The binder covered a largely helical, mostly nonpolar surface on an RxLR effector protein from Phytophthora parasitica, with charged side chains and a glycine-rich loop at its edges. It was a 93-residue minibinder that presented mainly helices 1 and 3 to this surface. All structures and binding changes here were a model's predictions, not laboratory observations.

Target sequence: MRIKSWVKAKKTDDYVLTKLKLNELSDIALMEHAKFKIFEQFKIAGWLKEQATTTKAWKDLGLDRLSVAEVLEAAAFSTYVQYVLALNEKAKKIDFHNWKTLLGGGSETEFLVKVTTLVRKGRGITDLKLMVGSGSRSLEQEHNSIESPFVT

Starting binder: MSSSISLKSFLLLIIEVALEALEKGEPVTSEDDLEEILEEAKEKLKDAYEENSEGEDEKEDAEEAYNQFVAKLESNSDNIKEFLRLFFKLFLR

Predicted complex (target, then binder):
């Protein structure tokens, strides 16, 4: 079956889960099913096509309503991590057009997950400041001033 | 309640210190270990303020800014240590 055709046709999650025979599984059984990886690839391909922010992906997965502990145990956690990794692969090849726009938003919980994912793949702190926009909402990074490295 | 304006930059600084500790093989699991990482990150922040200050007036302003930020950090110390604990849990998994 073709993930690309489902993305192009804008098929729903329910449609794809039904085609994969995943639509009646519990969350635990879903995560352990051999075809769950295909569903994840469908979600990621959709987000890549629309240039979704990591925060949109976080919200689409319902992670924004969970505590940190619940996020770490959620089935959707792995899907989010894979999207961050997919964006990281694009960053290796191409000039950074909107990396702050794609990666720079979100809660402290999303920040933790996103930054840890990137560090585990070898991103250094200098790259992270550029990619996640640590100073985009604070003035420290925009004010690379000797007098005031951290502006409130 | 948040020291929201500079928090992400400080969390990246904490992560930098945490990664240095792992590279040196230092222990990173106990409450004392987390406190040491937090204190080292605060010292690096203080050094950055001081190195970017010229003259006595700028140094006094920088010291006050640092003290105000650290006061906000102290009211959030448990949350910042939990962030660091979760970072290690995720990074080392």
């Amino acid at each position: 079956m073709r993930i690309k055709s489902w993305v192009k046709a804008k098929k729903t999650d329910d449609y794809v889960l039904t085609k994969l025979k995943l639509n009646e599984l519990s969350d635990i059984a879903l995560m352990e099913h051999a075809k769950f990886k295909i569903f994840e690839q469908f979600k990621i391909a959709g987000w890549l096509k629309e240039q979704a922010t990591t925060t949109k992906a976080w919200k689409d997965l319902g992670l924004d309503r969970l505590s940190v502990a619940e996020v770490l145990e959620a089935a959707a956690f792995s899907t989010y991590v894979q999207y961050v990794l997919a964006l990281n692969e694009k960053a290796k090849k191409i000039d950074f057009h909107n990396w702050k726009t794609l990666l720079g938003g979100g809660s402290e919980t999303e920040f933790l997950v996103k930054v840890t994912t990137l560090v585990r793949k070898g991103r250094g702190i200098t790259d992270l400041k550029l990619m996640v926009g640590s100073g985009s909402r604070s003035l420290e990074q925009e004010h690379n001033s000797i007098e005031s490295p951290f502006v409130t | 309640m948040s020291s929201s304006i500079s928090l992400k930059s400080f969390l990246l600084l904490i992560i930098e210190v945490a990664l240095e500790a792992l590279e040196k093989g230092e222990p990173v699991t106990s409450e004392d270990d987390l406190e040491e990482i937090l204190e080292e990150a605060k010292e690096k922040l203080k050094d950055a303020y001081e190195e970017n200050s010229e003259g006595e007036d700028e140094k006094e302003d920088a010291e006050e800014a640092y003290n105000q930020f650290v006061a906000k950090l102290e009211s959030n110390s448990d949350n910042i240590k939990e962030f660091l604990r979760l970072f290690f849990k995720l990074f080392l998994r």

Each mutant carried one substitution in the binder and was compared with the parent sequence, the best design up to that point.

## Mutant 1: I15A

The thing to know about I15A is that it weakened the predicted interaction. In helix 1, I15 had packed against the target's V115, whereas alanine only grazed target I125, and the binder shifted. A methyl group was probably too small for this nonpolar site.

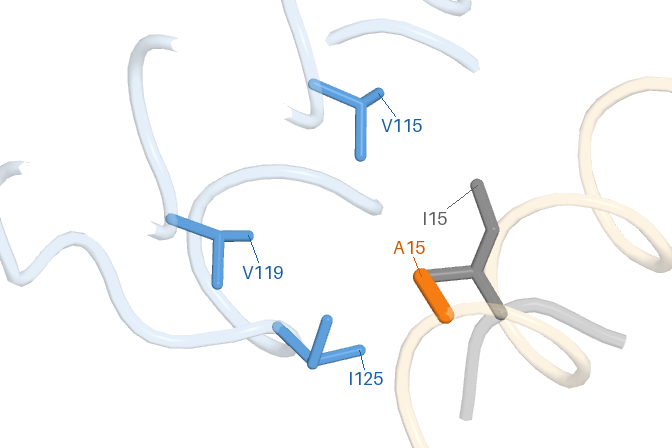
I15A near target V115, V119 and I125, with the old side chain gray, the new one orange and target residues blue. Throughout, dashed lines are the polar contacts of just the one model drawn; the text counts only contacts that most of the models share.

## Mutant 2: S53V

After S53V, predicted affinity was about the same. Neither serine nor valine at this loop position held a steady contact with the target.

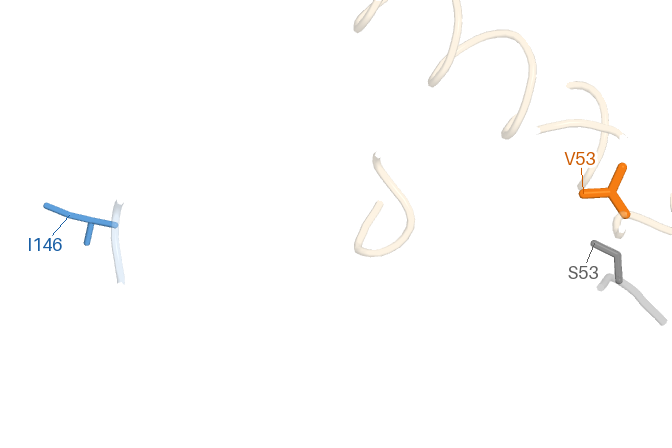
S53V with target I146.

## Mutant 3: F87M

F87M came next, and predicted affinity worsened. The helix 3 phenylalanine had rested on target T116; methionine met target L112 instead, and the binder moved. Both side chains are hydrophobic, so the ring's rigid shape may have mattered.

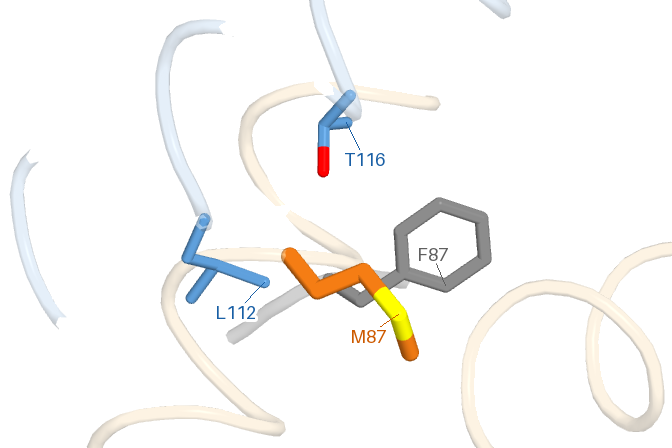
F87M with target L112 and T116.

## Mutant 4: S9G

S9G left the modelled interaction essentially alone. This helix 1 serine had only brushed target S134 and G135, and glycine made no lasting contact, so there was apparently little to lose.

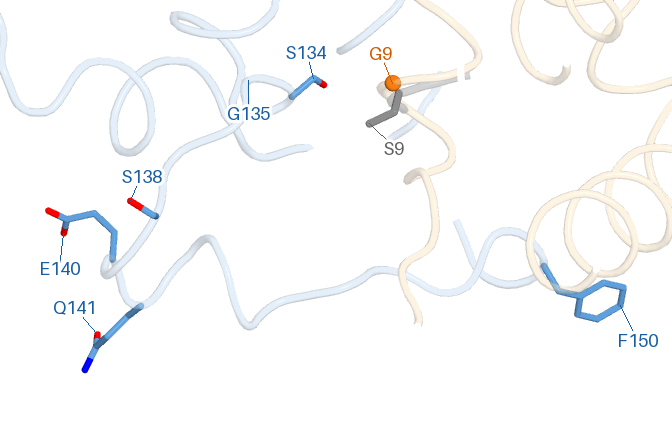
S9G with nearby target residues, including S134 and G135.

## Mutant 5: F91D

After F91D, computed affinity was lower. In helix 3, F91 had packed against target T116, V119 and R120, with a backbone hydrogen bond to R120. Aspartate kept none of this, and in the shifted pose binder L86 also left target V68 and L112. A negative charge near arginine seemed no replacement for a broad nonpolar ring.

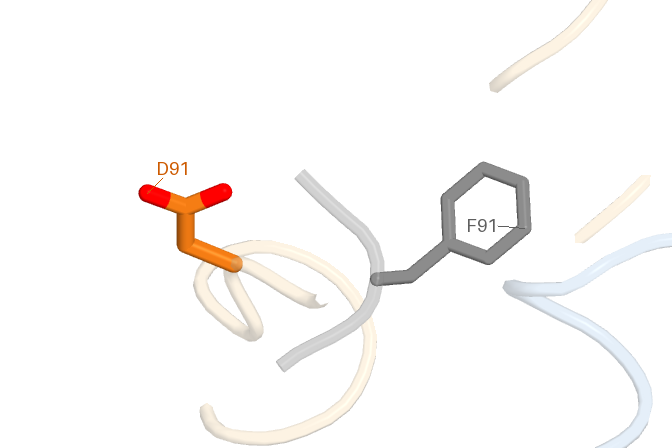
F91D, with the old binder laid onto the new pose and no target residue close enough to draw.

## Mutant 6: L19V

With L19V, predicted affinity was maintained. Leucine in helix 1 had packed against target V119, which the shorter valine scarcely reached, suggesting that this contact contributed little.

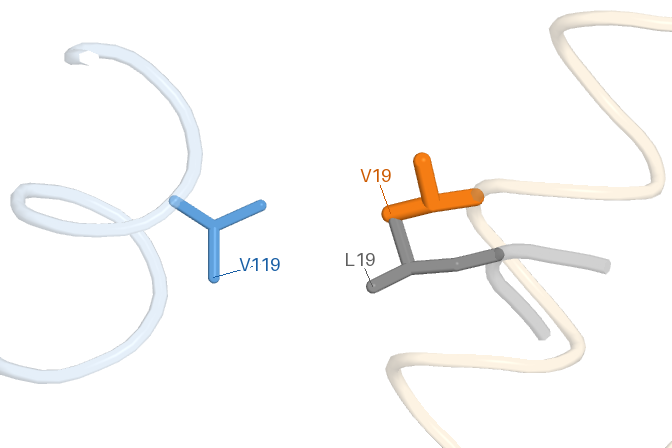
L19V with target V119.

## Mutant 7: F83Y

The main point about F83Y is that it strengthened the predicted interaction. Phenylalanine in helix 3 had lain against target F111 and L112; tyrosine kept L112 and traded F111 for E108 and T109. As the pose adjusted, binder F87 also reached target L112, and binder L90 gained a backbone hydrogen bond to target R120. A ring with a polar tip plausibly suited this boundary between nonpolar and polar surface, although no hydrogen bond from the hydroxyl appeared. This mutant became the parent sequence.

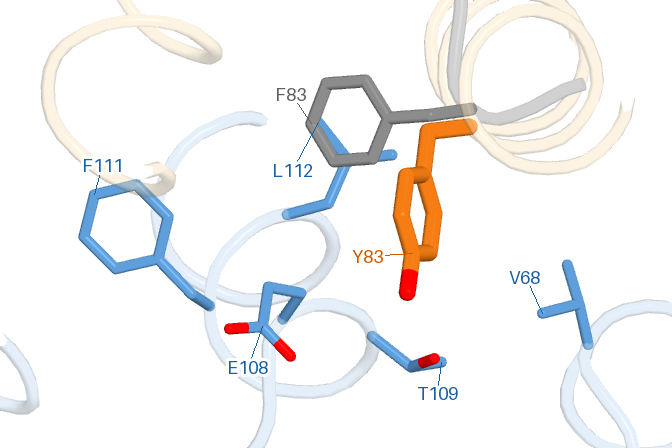
F83Y with target V68, E108, T109, F111 and L112.

## Mutant 8: I15L

After I15L, modelled affinity was much as before. In the new parent, I15 touched target L112 and I125, and leucine retained L112. Taken with I15A, this suggested that nonpolar bulk mattered more than branching.

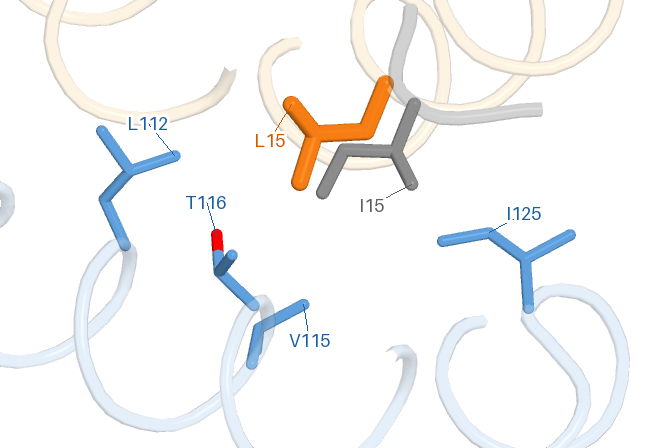
I15L with target L112, V115, T116 and I125.

## Mutant 9: S4D

S4D followed, and predicted affinity held steady. The loop serine had touched target S148, while aspartate found no stable partner, so that contact appeared dispensable.

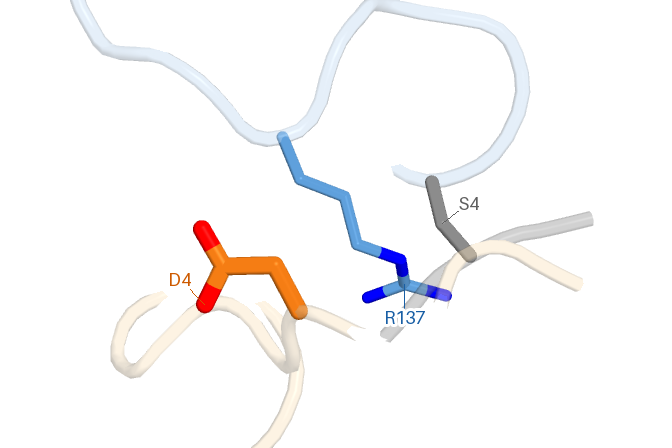
S4D with target R137, the old binder laid onto the new pose.

## Mutant 10: F91S

F91S greatly weakened the predicted interaction. The ring had covered target V119 and R120, but serine hardly reached R120, and the backbone hydrogen bonds from binder positions 91 and 93 to that arginine disappeared. Since neutral serine and charged aspartate both fared badly, the missing ring was the likely common cause.

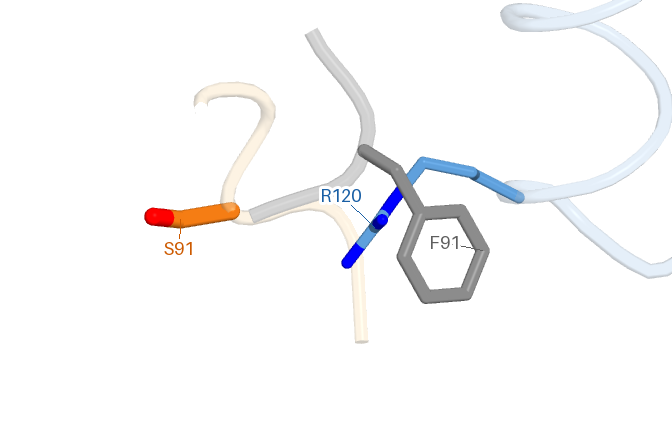
F91S with target R120, the old binder laid onto the new pose.

## Mutant 11: S3D

After S3D, computed affinity was roughly unchanged. Serine in the N-terminal loop had merely skimmed target V151, and aspartate made no persistent contact.

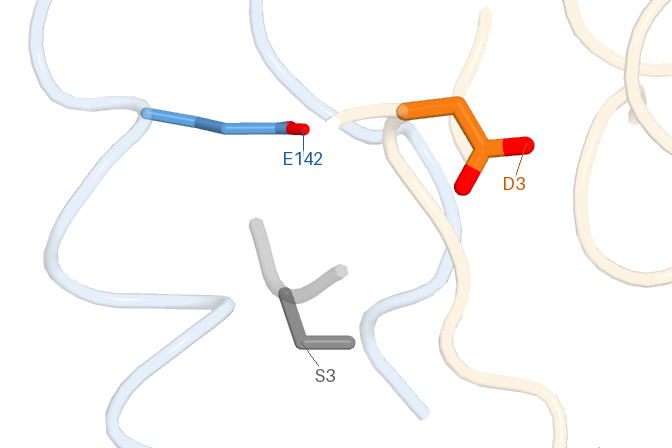
S3D with target E142.

## Mutant 12: Y83Q

With Y83Q, predicted affinity worsened. Glutamine kept target L112 but gave up tyrosine's contacts with E108 and T109. The binder shifted, and its E16 lost a salt bridge to target K129. Polarity alone apparently was not enough; tyrosine's advantage probably required the ring as well.

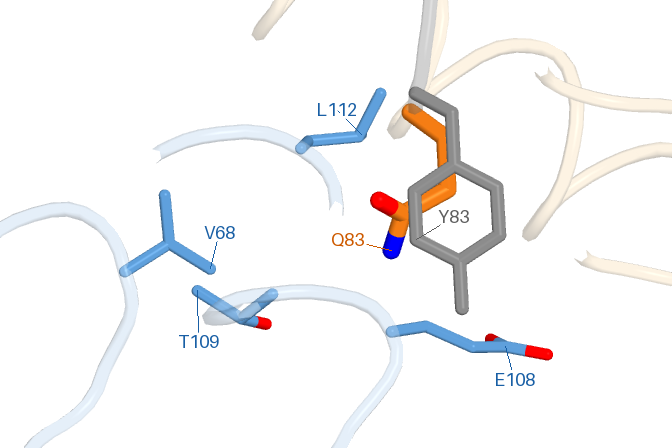
Y83Q with target V68, E108, T109 and L112.

## Mutant 13: N52T

N52T made little difference to the modelled interaction. Neither asparagine nor threonine at this helix 2 position engaged the target consistently.

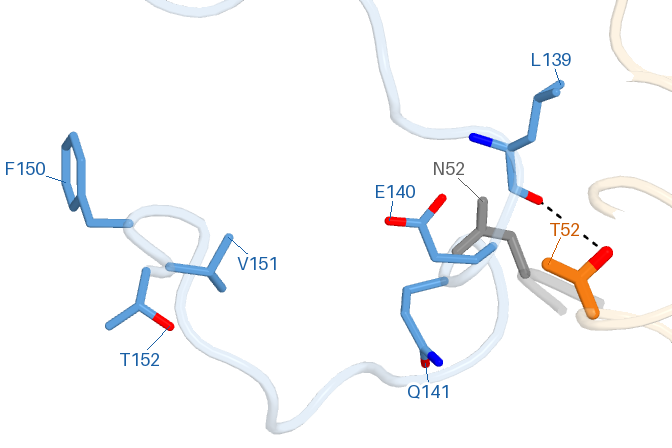
N52T with nearby target residues, including L139, E140 and F150.

## Mutant 14: S9Y

After S9Y, predicted affinity was higher. Serine had made only glancing contact with target V132 in this parent, whereas tyrosine packed against K129, V132 and G133. A flat ring can lie along a lysine's hydrocarbon stem and approach a glycine closely, which probably let it cover surface beyond the reach of serine or glycine. In the adjusted pose, binder L12 gained target I125, although binder Y83 lost target T109. This mutant, carrying both tyrosines, became the parent sequence.

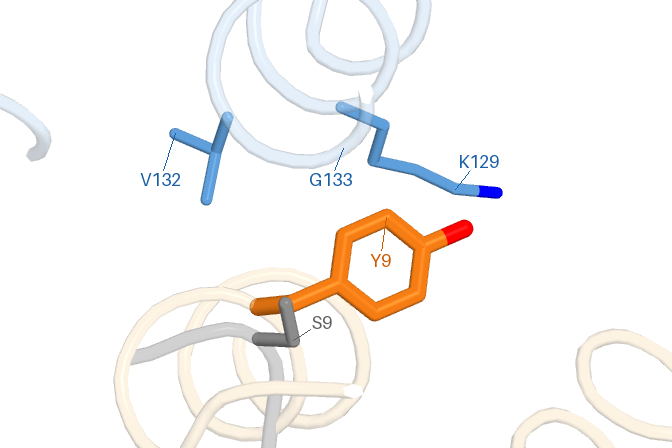
S9Y with target K129, V132 and G133.

## Mutant 15: K8E

K8E was next, and predicted affinity was maintained. The helix 1 lysine had hydrogen-bonded to the backbone of target G105 and G106, while glutamate kept only the packing against target F111. Those bonds may have been worth little, as is common where water competes for them.

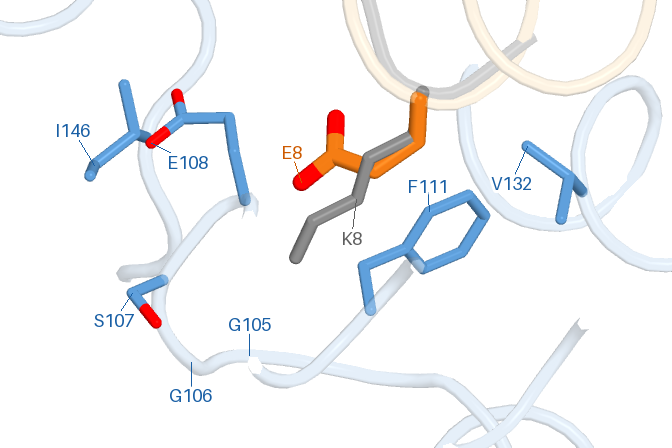
K8E with nearby target residues, including G105, G106 and F111.

## Mutant 16: L12N

The thing to know about L12N is that it sharply weakened the predicted interaction. In helix 1, L12 had nestled among target F111, V115, I125, L128, K129 and V132. With asparagine, the binder could not be placed reliably, so its new contacts were unknown. Burying an amide in such a greasy pocket would probably leave its hydrogen bonds unsatisfied.

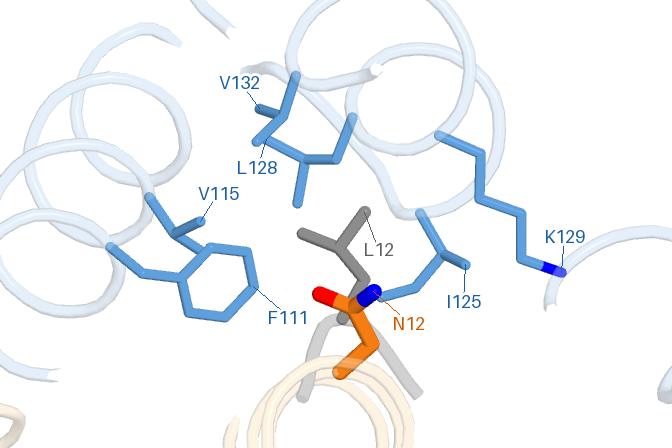
L12N with target F111, V115, I125, L128, K129 and V132.

## Mutant 17: L86Y

After L86Y, computed affinity was much lower. Leucine in helix 3 had fitted against target V68, L72 and L112; tyrosine exchanged L112 for A69. The binder shifted, gaining some hydrogen bonds but losing its contacts from L7 to target F150 and from F69 to target I146. The ring may have been too large for this site.

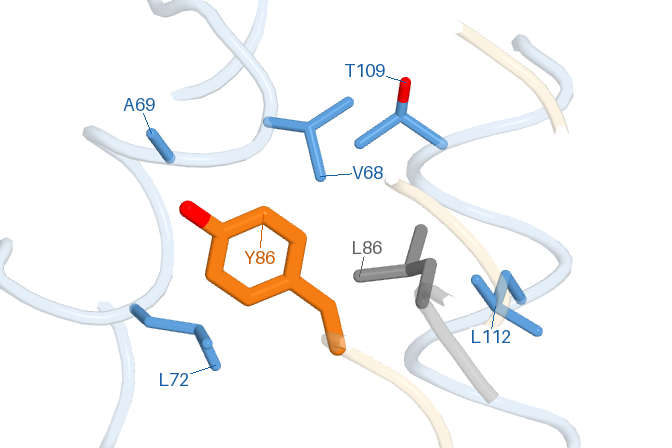
L86Y with target V68, A69, L72, T109 and L112.

## The final design

The best design overall was mutant 14, which combined F83Y and S9Y. It had a confidently modelled interface and was predicted to bind far better than the starting binder.

Final binder: MSSSISLKYFLLLIIEVALEALEKGEPVTSEDDLEEILEEAKEKLKDAYEENSEGEDEKEDAEEAYNQFVAKLESNSDNIKEYLRLFFKLFLR

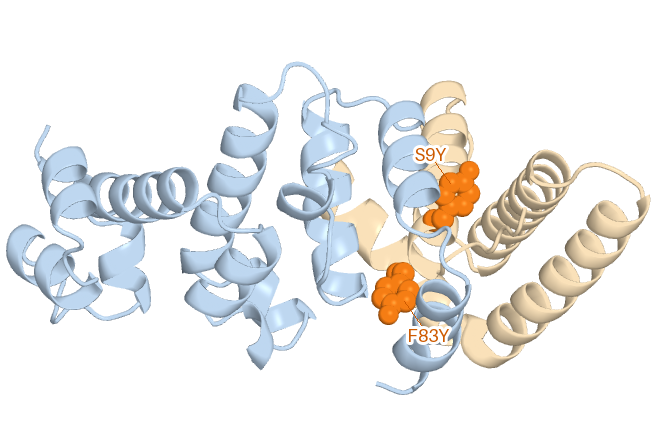
The whole final complex, with the target pale blue, the binder pale orange and the side chains that differ from the start as orange spheres.

## What this target wants from a binder

The predictions favored a nonpolar core built from helices 1 and 3. On helix 1, that meant binder L12 in the pocket around target F111, V115 and L128, and isoleucine or leucine at position 15. On helix 3, it meant leucine at 86 against target V68, L72 and L112, and phenylalanines at 87 and 91 over target T116, V119 and R120.

At the edges of this core, the predictions favored tyrosine where a ring could meet mixed polar and nonpolar surface: binder position 83 by target E108 and L112, and position 9 by target K129, V132 and G133. Binder positions 3, 4, 8, 19, 52 and 53 tolerated the substitutions tried, without predicted gain.

The changes to avoid, by these predictions, were a polar residue at binder position 12, a small side chain at 15, tyrosine in place of leucine at 86, and loss of the aromatic ring at 83, 87 or 91.